# Mutations at a Nanobody Interface with a *Paraburkholderia* Methyltransferase

## The target and its site

The target was a methyltransferase from *Paraburkholderia*, an enzyme of the class that transfers methyl groups to substrates. The chain studied may be only one domain of it.

Target sequence: MKDGQIDANLRALYRALRPGGILGVEEHRARPGTALQQMIDTGYVTKDYVIEHAKAAGFTLSGRSEINADTRDTKDYPHGVWSLPSTYTGGDVDRARYAAIGESDRMTLKFVKAQ

The site combined a helix, whose face mixed polar Gln5 and Asn9 with greasy Ile6, Leu10 and Leu13, and a strand running from Gly21 to His28. Around them lay the charged residues Arg18, Glu103 and Arg106, and a loop containing Ser86. The binder was a nanobody, which served as the first baseline.

Starting design: QVQLVESGGGSVQAGGSLRLSCAASGNISNIILYGWFRQAPGKEREGVAALIYRPGATYYADSVKGRFTVSLDNAKNTVYLQMNSLKPEDTALYYCAAKEPGAIYVDPVNMEEAYWGQGTQVTVSA

Modelled complex:
Amino acid sequence: MKDGQIDANLRALYRALRPGGILGVEEHRARPGTALQQMIDTGYVTKDYVIEHAKAAGFTLSGRSEINADTRDTKDYPHGVWSLPSTYTGGDVDRARYAAIGESDRMTLKFVKAQ
Amino acid sequence: QVQLVESGGGSVQAGGSLRLSCAASGNISNIILYGWFRQAPGKEREGVAALIYRPGATYYADSVKGRFTVSLDNAKNTVYLQMNSLKPEDTALYYCAAKEPGAIYVDPVNMEEAYWGQGTQVTVSA
């Protein structure tokens, strides 16, 4: 995920949504404080980064949920989030460990385009 | 890679019902949203219904609310669109779509960076 693309994508979505429209985000969650380059390299993004950029695009945060959280995801893999199922970028290396983790830890956020 | 194959399209008279199926295969463990879209001749593709896998929330276009129901059978990795009280204006090519983690959009339903099926034709006669 690239920083410049997220801003451009969010601005385009803001323009396309009707007033009152809903933007939901379910995304691979990095630990708080993760540096931008590490987010790019691993495919995990911090919740604060997503909130900051969505607000900059004009959205208002209207909800959040931990329904997609996964405490087993340690987020420290050689191939980033792509180490996990079903991508398995590392192939057979540590495959049983990644299978036991399953899905990544994910934020679940709801934003609205104000009237 | 994710593969989506629609089926269940056909011809029906107004007031009738059809059930569309979308079988998903491949690397589907990351899919967070399934959607149904349609495109009538000379019109832009429009979102019809969407299901967010977890928590199971559903969304419908105003034109189909109360008549269409989207559902997921996890055991079969198959998404369904039950279409009741069909009208001639529901005539279209219907597509299944699936999305991996990222932004999810409602009103209009948006499936940027989605996987798409080939479509199945639904024709509703007056």

All structures and outcomes below were computed, not measured, and experiments might disagree with them.

In the starting model, the binder's CDR3 did most of the work. Gly102, Ile104 and Val106 made backbone-to-backbone hydrogen bonds with the target's Glu26, Gly24 and Ile22. Nearby, CDR1 reached Ser86, Arg106 and Glu26, while CDR2 reached Ile67, Asn68 and Glu103.

## CDR3 beside Arg18 and Leu13

The first variant carried one mutation, Asp107→Ser in CDR3. Its interaction with the target was predicted to lose a great deal of strength against the baseline, which was retained. Asp107 had formed a salt bridge with the target's Arg18. Serine carries no charge and could not replace that bridge, a likely reason for the loss. The model offered no reliable new contacts.

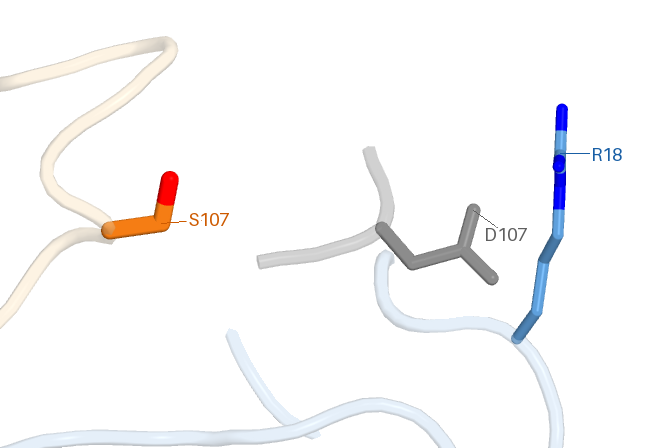
The Asp107→Ser variant is laid onto the earlier design's pose near the target's Arg18, with the old side chain in gray, the new one in orange and the target in blue. Only one of the repeated predictions is pictured each time, with dashes for its possible hydrogen bonds; a bond that most other predictions lack is treated as absent in the text.

The next variant carried Tyr105→Ala, also in CDR3. The predicted interface was plausibly more stable, and the mutation was carried into the baseline. Tyr105 had packed against the target's Leu13 and Leu23, whereas Ala105 packed against Leu13 and Leu17. The binder's Asn110 gained contact with Leu13, while Pro108 lost its packing on Leu17. Perhaps the bulky ring had been larger than this spot required.

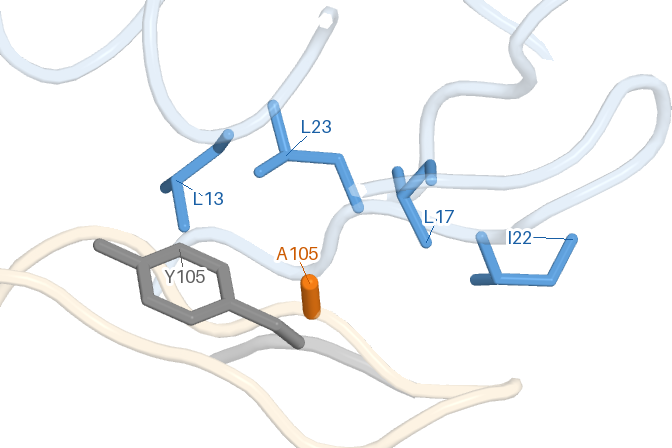
The Tyr105→Ala mutation is shown with the target's Leu13, Leu17, Ile22 and Leu23.

## CDR3 along the target strand

Three CDR3 mutations were then combined: Pro101→Thr, Ile104→Thr and Ala105→Ile. The overall complex was predicted to be far more loosely bound, and the baseline stood. Pro101 had packed against the target's Glu27, His28 and Arg106, Ile104 had made a backbone hydrogen bond with Gly24, and Ala105 had rested on Leu13 and Leu17. No trustworthy arrangement replaced these contacts, and the combination does not show which mutation mattered most.

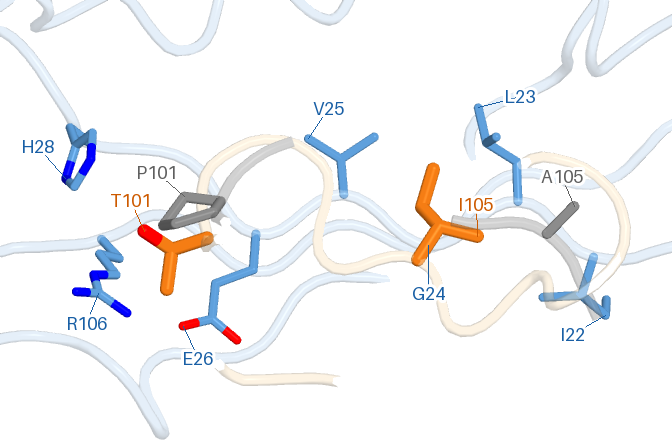
Ala105→Ile and Pro101→Thr are laid onto the earlier design's pose, with target residues from Ile22 to Glu26, His28 and Arg106.

Asp107→Ser was tried again, this time on the baseline containing Ala105. Introducing it brought a large predicted decline in binding, so Asp107 stayed. The salt bridge with the target's Arg18 was again at stake, and serine's lack of charge remained the simplest explanation.

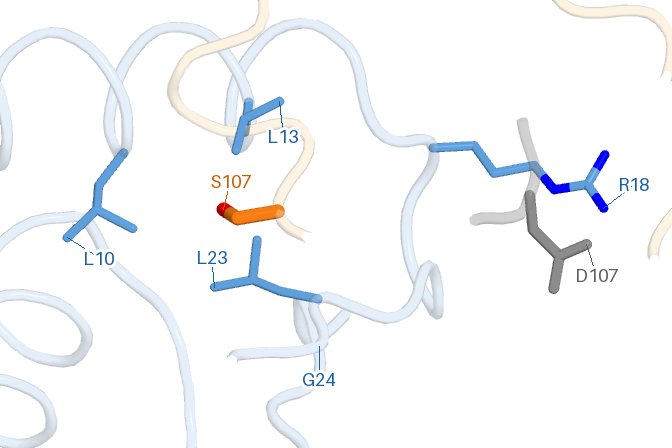
Asp107→Ser is laid onto the earlier design's pose, with the target's Leu10, Leu13, Arg18, Leu23 and Gly24.

The following variant carried Gly102→Phe. Its interaction was predicted to be very much weaker than the baseline's, and glycine was kept. Gly102 had made a backbone hydrogen bond with the target's Glu26. Phenylalanine placed a large ring where there had been no side chain, and that bulk may have prevented a close fit. No dependable contact was modelled for it.

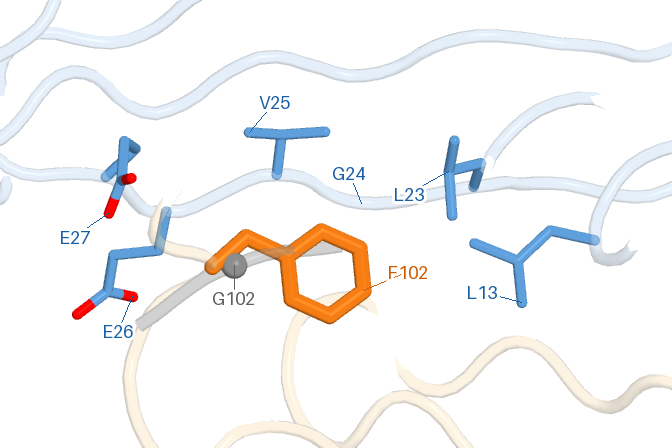
Gly102→Phe is shown beside the target's Leu13, Leu23, Gly24, Val25, Glu26 and Glu27.

## From the helix to the far end of the strand

Glu113→Asp changed the end of CDR3 that faced the helix. The interface was predicted to be plausibly far less stable, and the baseline was unchanged. Glu113 had hydrogen-bonded to the target's Asn9. Aspartate has the same charge but a shorter side chain, so it may not have reached; the model gave no secure placement.

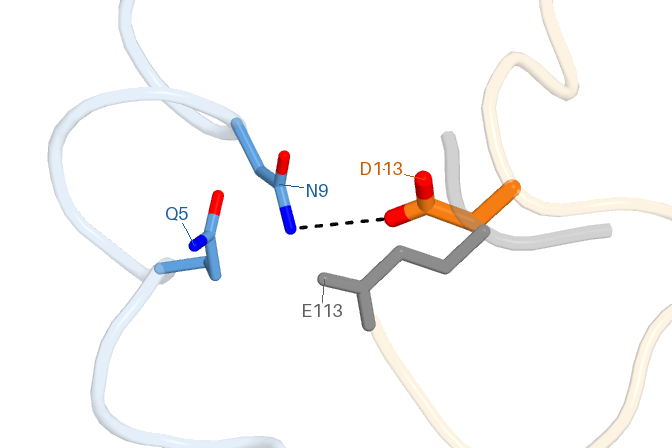
Glu113→Asp is shown with the target's Gln5 and Asn9.

Another variant combined Asn27→Thr in CDR1 with Pro101→Asn and Ile104→Val in CDR3. The complex was predicted to be more loosely bound, by a clear but not extreme margin, and none of the three was kept. Residue 27 touched the target only lightly in both models. Asn101 hydrogen-bonded to and packed on Glu27 but lost Pro101's packing on His28 and Arg106. Val104 preserved the backbone bond with Gly24. Elsewhere, Ala103 gained contact with Leu23, while Asn30 lost its hydrogen bond to Arg106. Weaker engagement of Arg106 may have contributed, though no single mutation can be blamed.

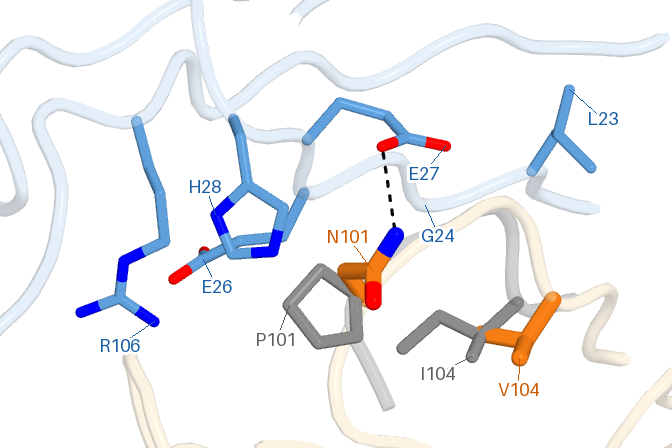
Pro101→Asn and Ile104→Val are shown with the target's Leu23, Gly24, Glu26, Glu27, His28 and Arg106.

Pro108→Lys came next. The result was a large predicted decline in binding, and proline was retained. Pro108 had lightly touched the target's Ala16 and Leu17. A long, charged lysine probably suited these nonpolar neighbours poorly, and no clear new contact was modelled.

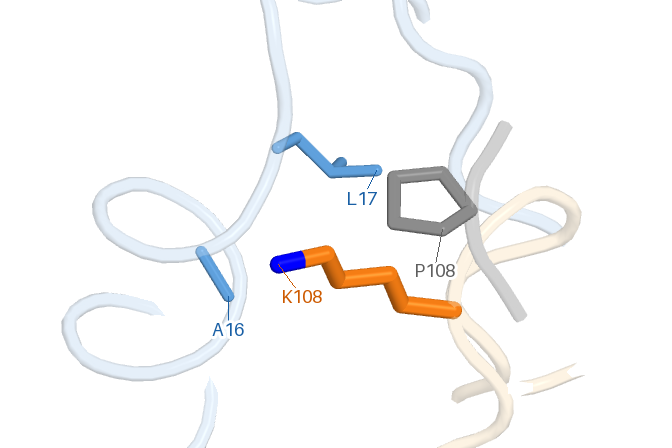
Pro108→Lys is shown beside the target's Ala16 and Leu17.

## CDR2 and the Pro101 contact

One variant joined Arg54→Gly in CDR2 to Ala103→Pro and Glu112→Lys in CDR3. Its predicted interaction was much weaker than the baseline's, and all three mutations were dropped. Arg54 had hydrogen-bonded to the target's Asn68 and formed a salt bridge with Glu103, despite lying near the like-charged Arg106. Ala103 had grazed the Leu10 and Leu23 region, and Glu112 had packed against Asn9 and Leu13. Glycine could not supply arginine's charged contacts, but the three effects cannot be separated.

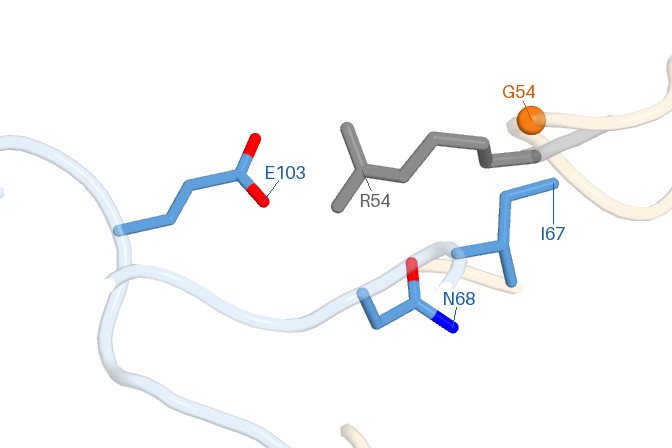
Arg54→Gly is laid onto the earlier design's pose, with the target's Ile67, Asn68 and Glu103.

Pro101→Leu was then tested alone. The interface was predicted to be plausibly far less stable, and proline stayed. Pro101 had packed against the target's Glu27, His28 and Arg106. Leucine is also nonpolar, so polarity does not explain the loss, and the contacts leave the cause open.

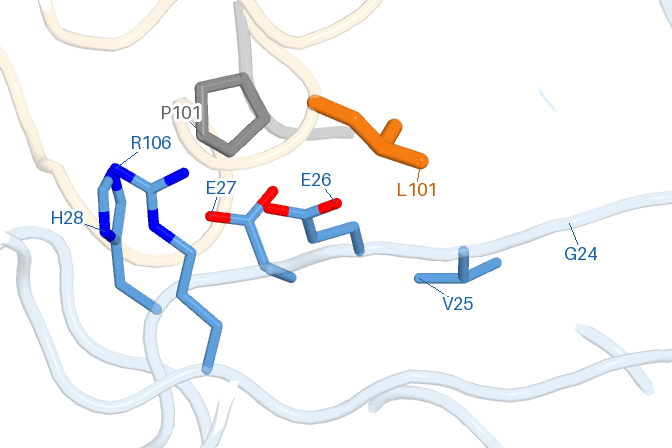
Pro101→Leu is laid onto the earlier design's pose, with the target's Gly24 to His28 and Arg106.

The same position next received Pro101→Phe. The complex was predicted to be far more loosely bound, and the baseline did not change. Proline's packing on Glu27, His28 and Arg106 had no reliable successor. The larger aromatic ring may simply have been too bulky here.

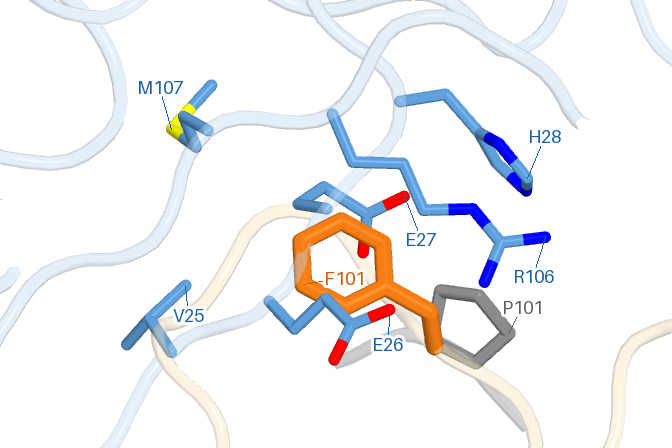
Pro101→Phe is laid onto the earlier design's pose, with the target's Val25 to His28, Arg106 and Met107.

## CDR3 near Leu13, Arg106 and Arg18

Met111→Arg altered a residue near the helix. It brought a large predicted decline in binding and was not kept. Met111 had made only slight contact with the target's Leu13. Arginine set a positive charge beside that greasy residue, a plausible penalty, although so light a contact hardly accounts for the size of the loss.

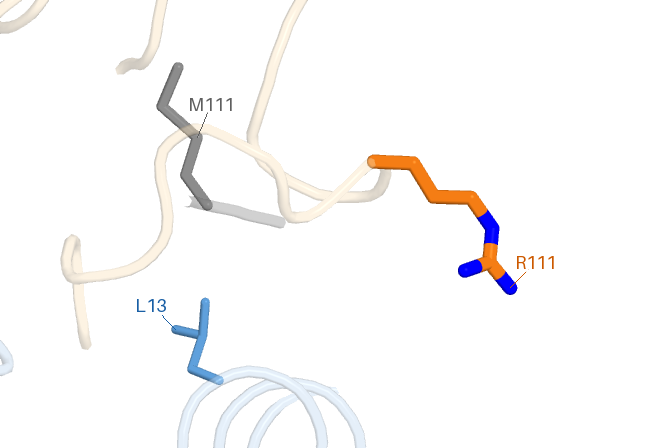
Met111→Arg is laid onto the earlier design's pose, with the target's Leu13.

Pro101→Arg followed. Its interaction was predicted to be much weaker than the baseline's, and proline was again retained. The packing on Glu27, His28 and Arg106 was not dependably replaced. Repulsion between the new arginine and the target's Arg106 may have contributed.

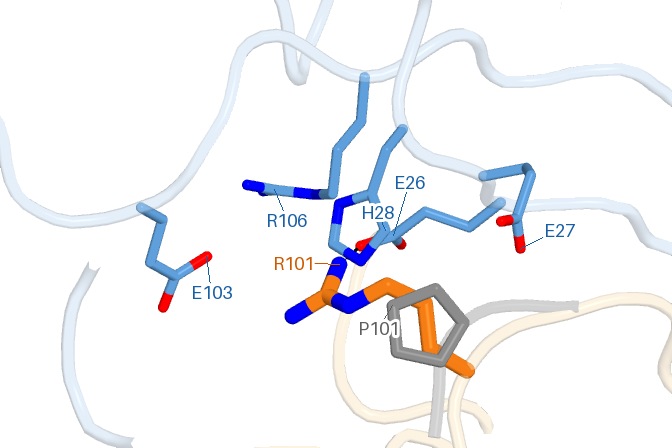
Pro101→Arg is shown with the target's Glu26, Glu27, His28, Glu103 and Arg106.

A further variant combined Arg54→Thr, Ala103→Val and Ala105→Ser. The interface was predicted to be plausibly far less stable, and the baseline remained. Threonine could not provide Arg54's salt bridge with the target's Glu103. The other two mutations altered residues near Leu10, Leu13 and Leu17, so the loss cannot be assigned to one position.

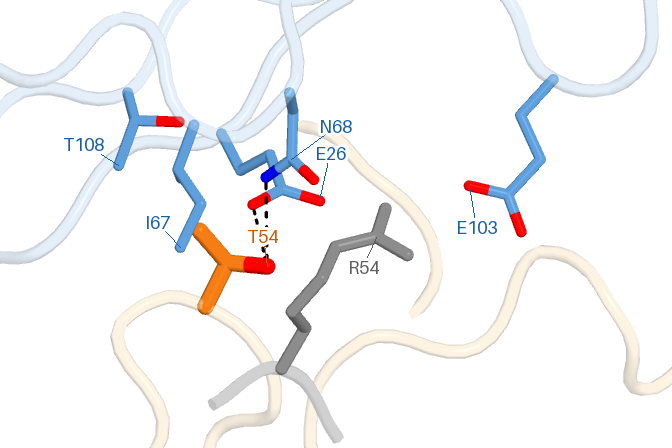
Arg54→Thr is shown with the target's Glu26, Ile67, Asn68, Glu103 and Thr108.

Asp107→Arg reversed the charge at a position already examined. The complex was predicted to be far more loosely bound, and aspartate was kept. Asp107's salt bridge with the target's Arg18 would have given way to two like charges, a likely source of repulsion.

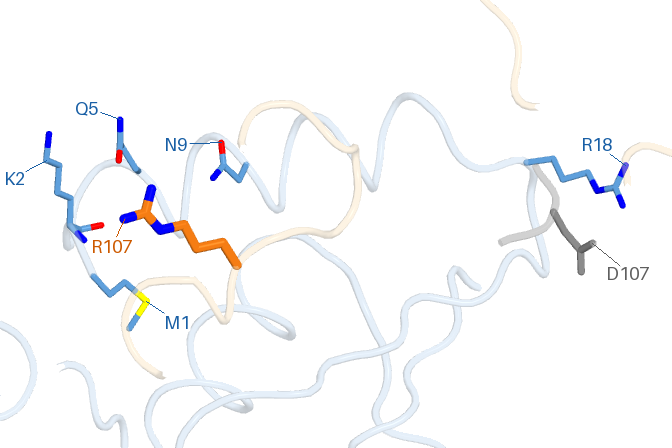
Asp107→Arg is laid onto the earlier design's pose, with the target's Met1, Lys2, Gln5, Asn9 and Arg18.

## The helix–strand hydrophobic surface and its edge

Ala103→Phe enlarged a CDR3 side chain. It brought a predicted improvement in binding and joined the baseline. Ala103 had only brushed the target's Leu10, Leu13, Leu23, Gly24 and Val25. Phe103 packed against Met1, Ile6, Leu10, Leu23, Val25 and Val50. Its large nonpolar ring probably covered this greasy surface better.

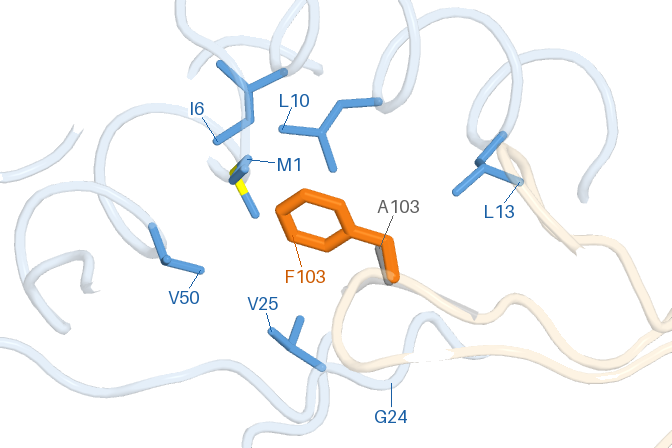
Ala103→Phe is shown with the target's Met1, Ile6, Leu10, Leu13, Gly24, Val25 and Val50.

The next variant combined Arg54→Lys, Ile104→Tyr and Val106→Leu. Its interaction was predicted to be stronger than the baseline's, and all three mutations were carried forward. Lys54 kept only light contact with Ile67, Asn68 and Glu103, without arginine's salt bridge. Tyr104 kept the backbone bond with Gly24 and also packed on it; Leu106 kept both its backbone bond with and packing on Ile22. Tyrosine's added surface may have helped, but the gain belongs to the combination.

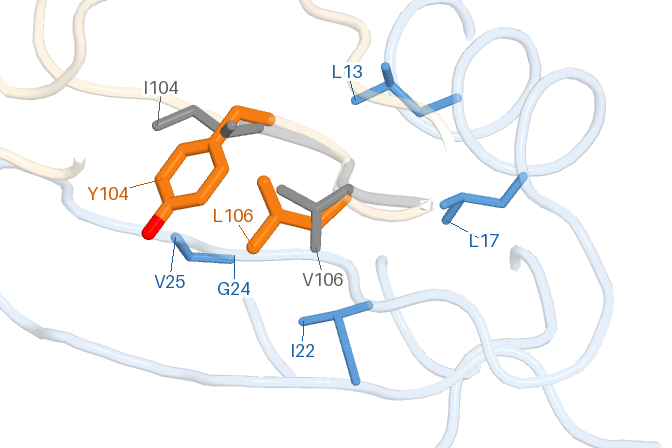
Ile104→Tyr and Val106→Leu are shown with the target's Leu13, Leu17, Ile22, Gly24 and Val25.

Pro108→Gly was tried on this baseline. The interface was predicted to be plausibly far less stable, and proline was kept. Pro108 had packed on the target's Leu17, while Gly108 held no steady contact. Lys54 gained a salt bridge with Glu103 and Tyr104 touched Val25, but Asp107 lost a backbone bond with Arg18 and Glu112 lost Leu13. Glycine's missing side chain probably cost the Leu17 contact.

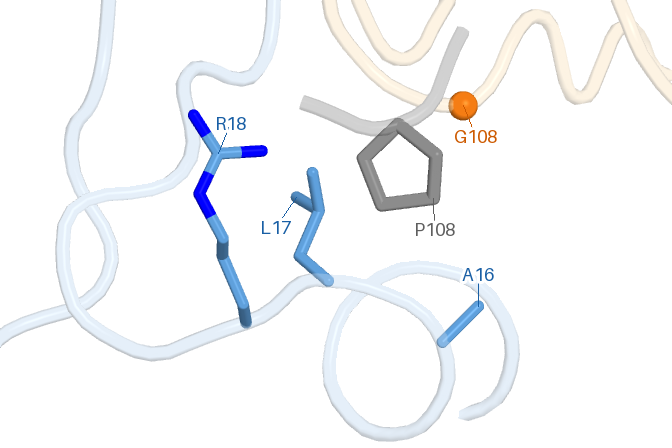
Pro108→Gly is shown with the target's Ala16, Leu17 and Arg18.

## The final complex

The best design was therefore the baseline carrying Arg54→Lys, Ala103→Phe, Ile104→Tyr, Tyr105→Ala and Val106→Leu. It was predicted to bind far better than the starting design.

Final design: QVQLVESGGGSVQAGGSLRLSCAASGNISNIILYGWFRQAPGKEREGVAALIYKPGATYYADSVKGRFTVSLDNAKNTVYLQMNSLKPEDTALYYCAAKEPGFYALDPVNMEEAYWGQGTQVTVSA

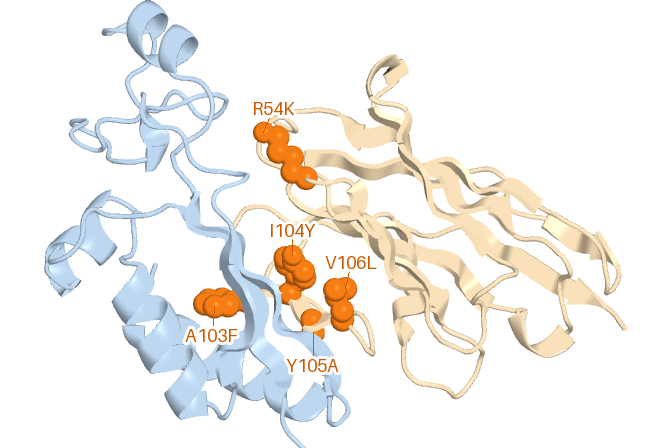
The whole final complex shows the target in pale blue and the binder in pale orange, with side chains that differ from the start as orange spheres.

## What this target wants from a binder

The predictions favored a CDR3 that paired its backbone with the target strand at residues 102, 104 and 106. Glycine was preferred to phenylalanine at 102. Tyrosine at 104 and leucine at 106 were favored only as part of a combination that included Lys54. At 103, a large aromatic side chain suited the greasy surface around Leu10, Leu23 and Val25. At 105, alanine was preferred to tyrosine; isoleucine and serine were tried there only in losing combinations.

A negative charge at 107 was strongly favored opposite Arg18, since both serine and arginine fared badly. Proline was favored at 108 over lysine and glycine, and at 101 over leucine, phenylalanine and arginine. Glutamate was preferred to aspartate at 113, near Asn9, and arginine was best avoided at 111. At 54, lysine was accepted within a winning combination, while glycine and threonine appeared only in losing ones, so the need for a positive charge there remains tentative.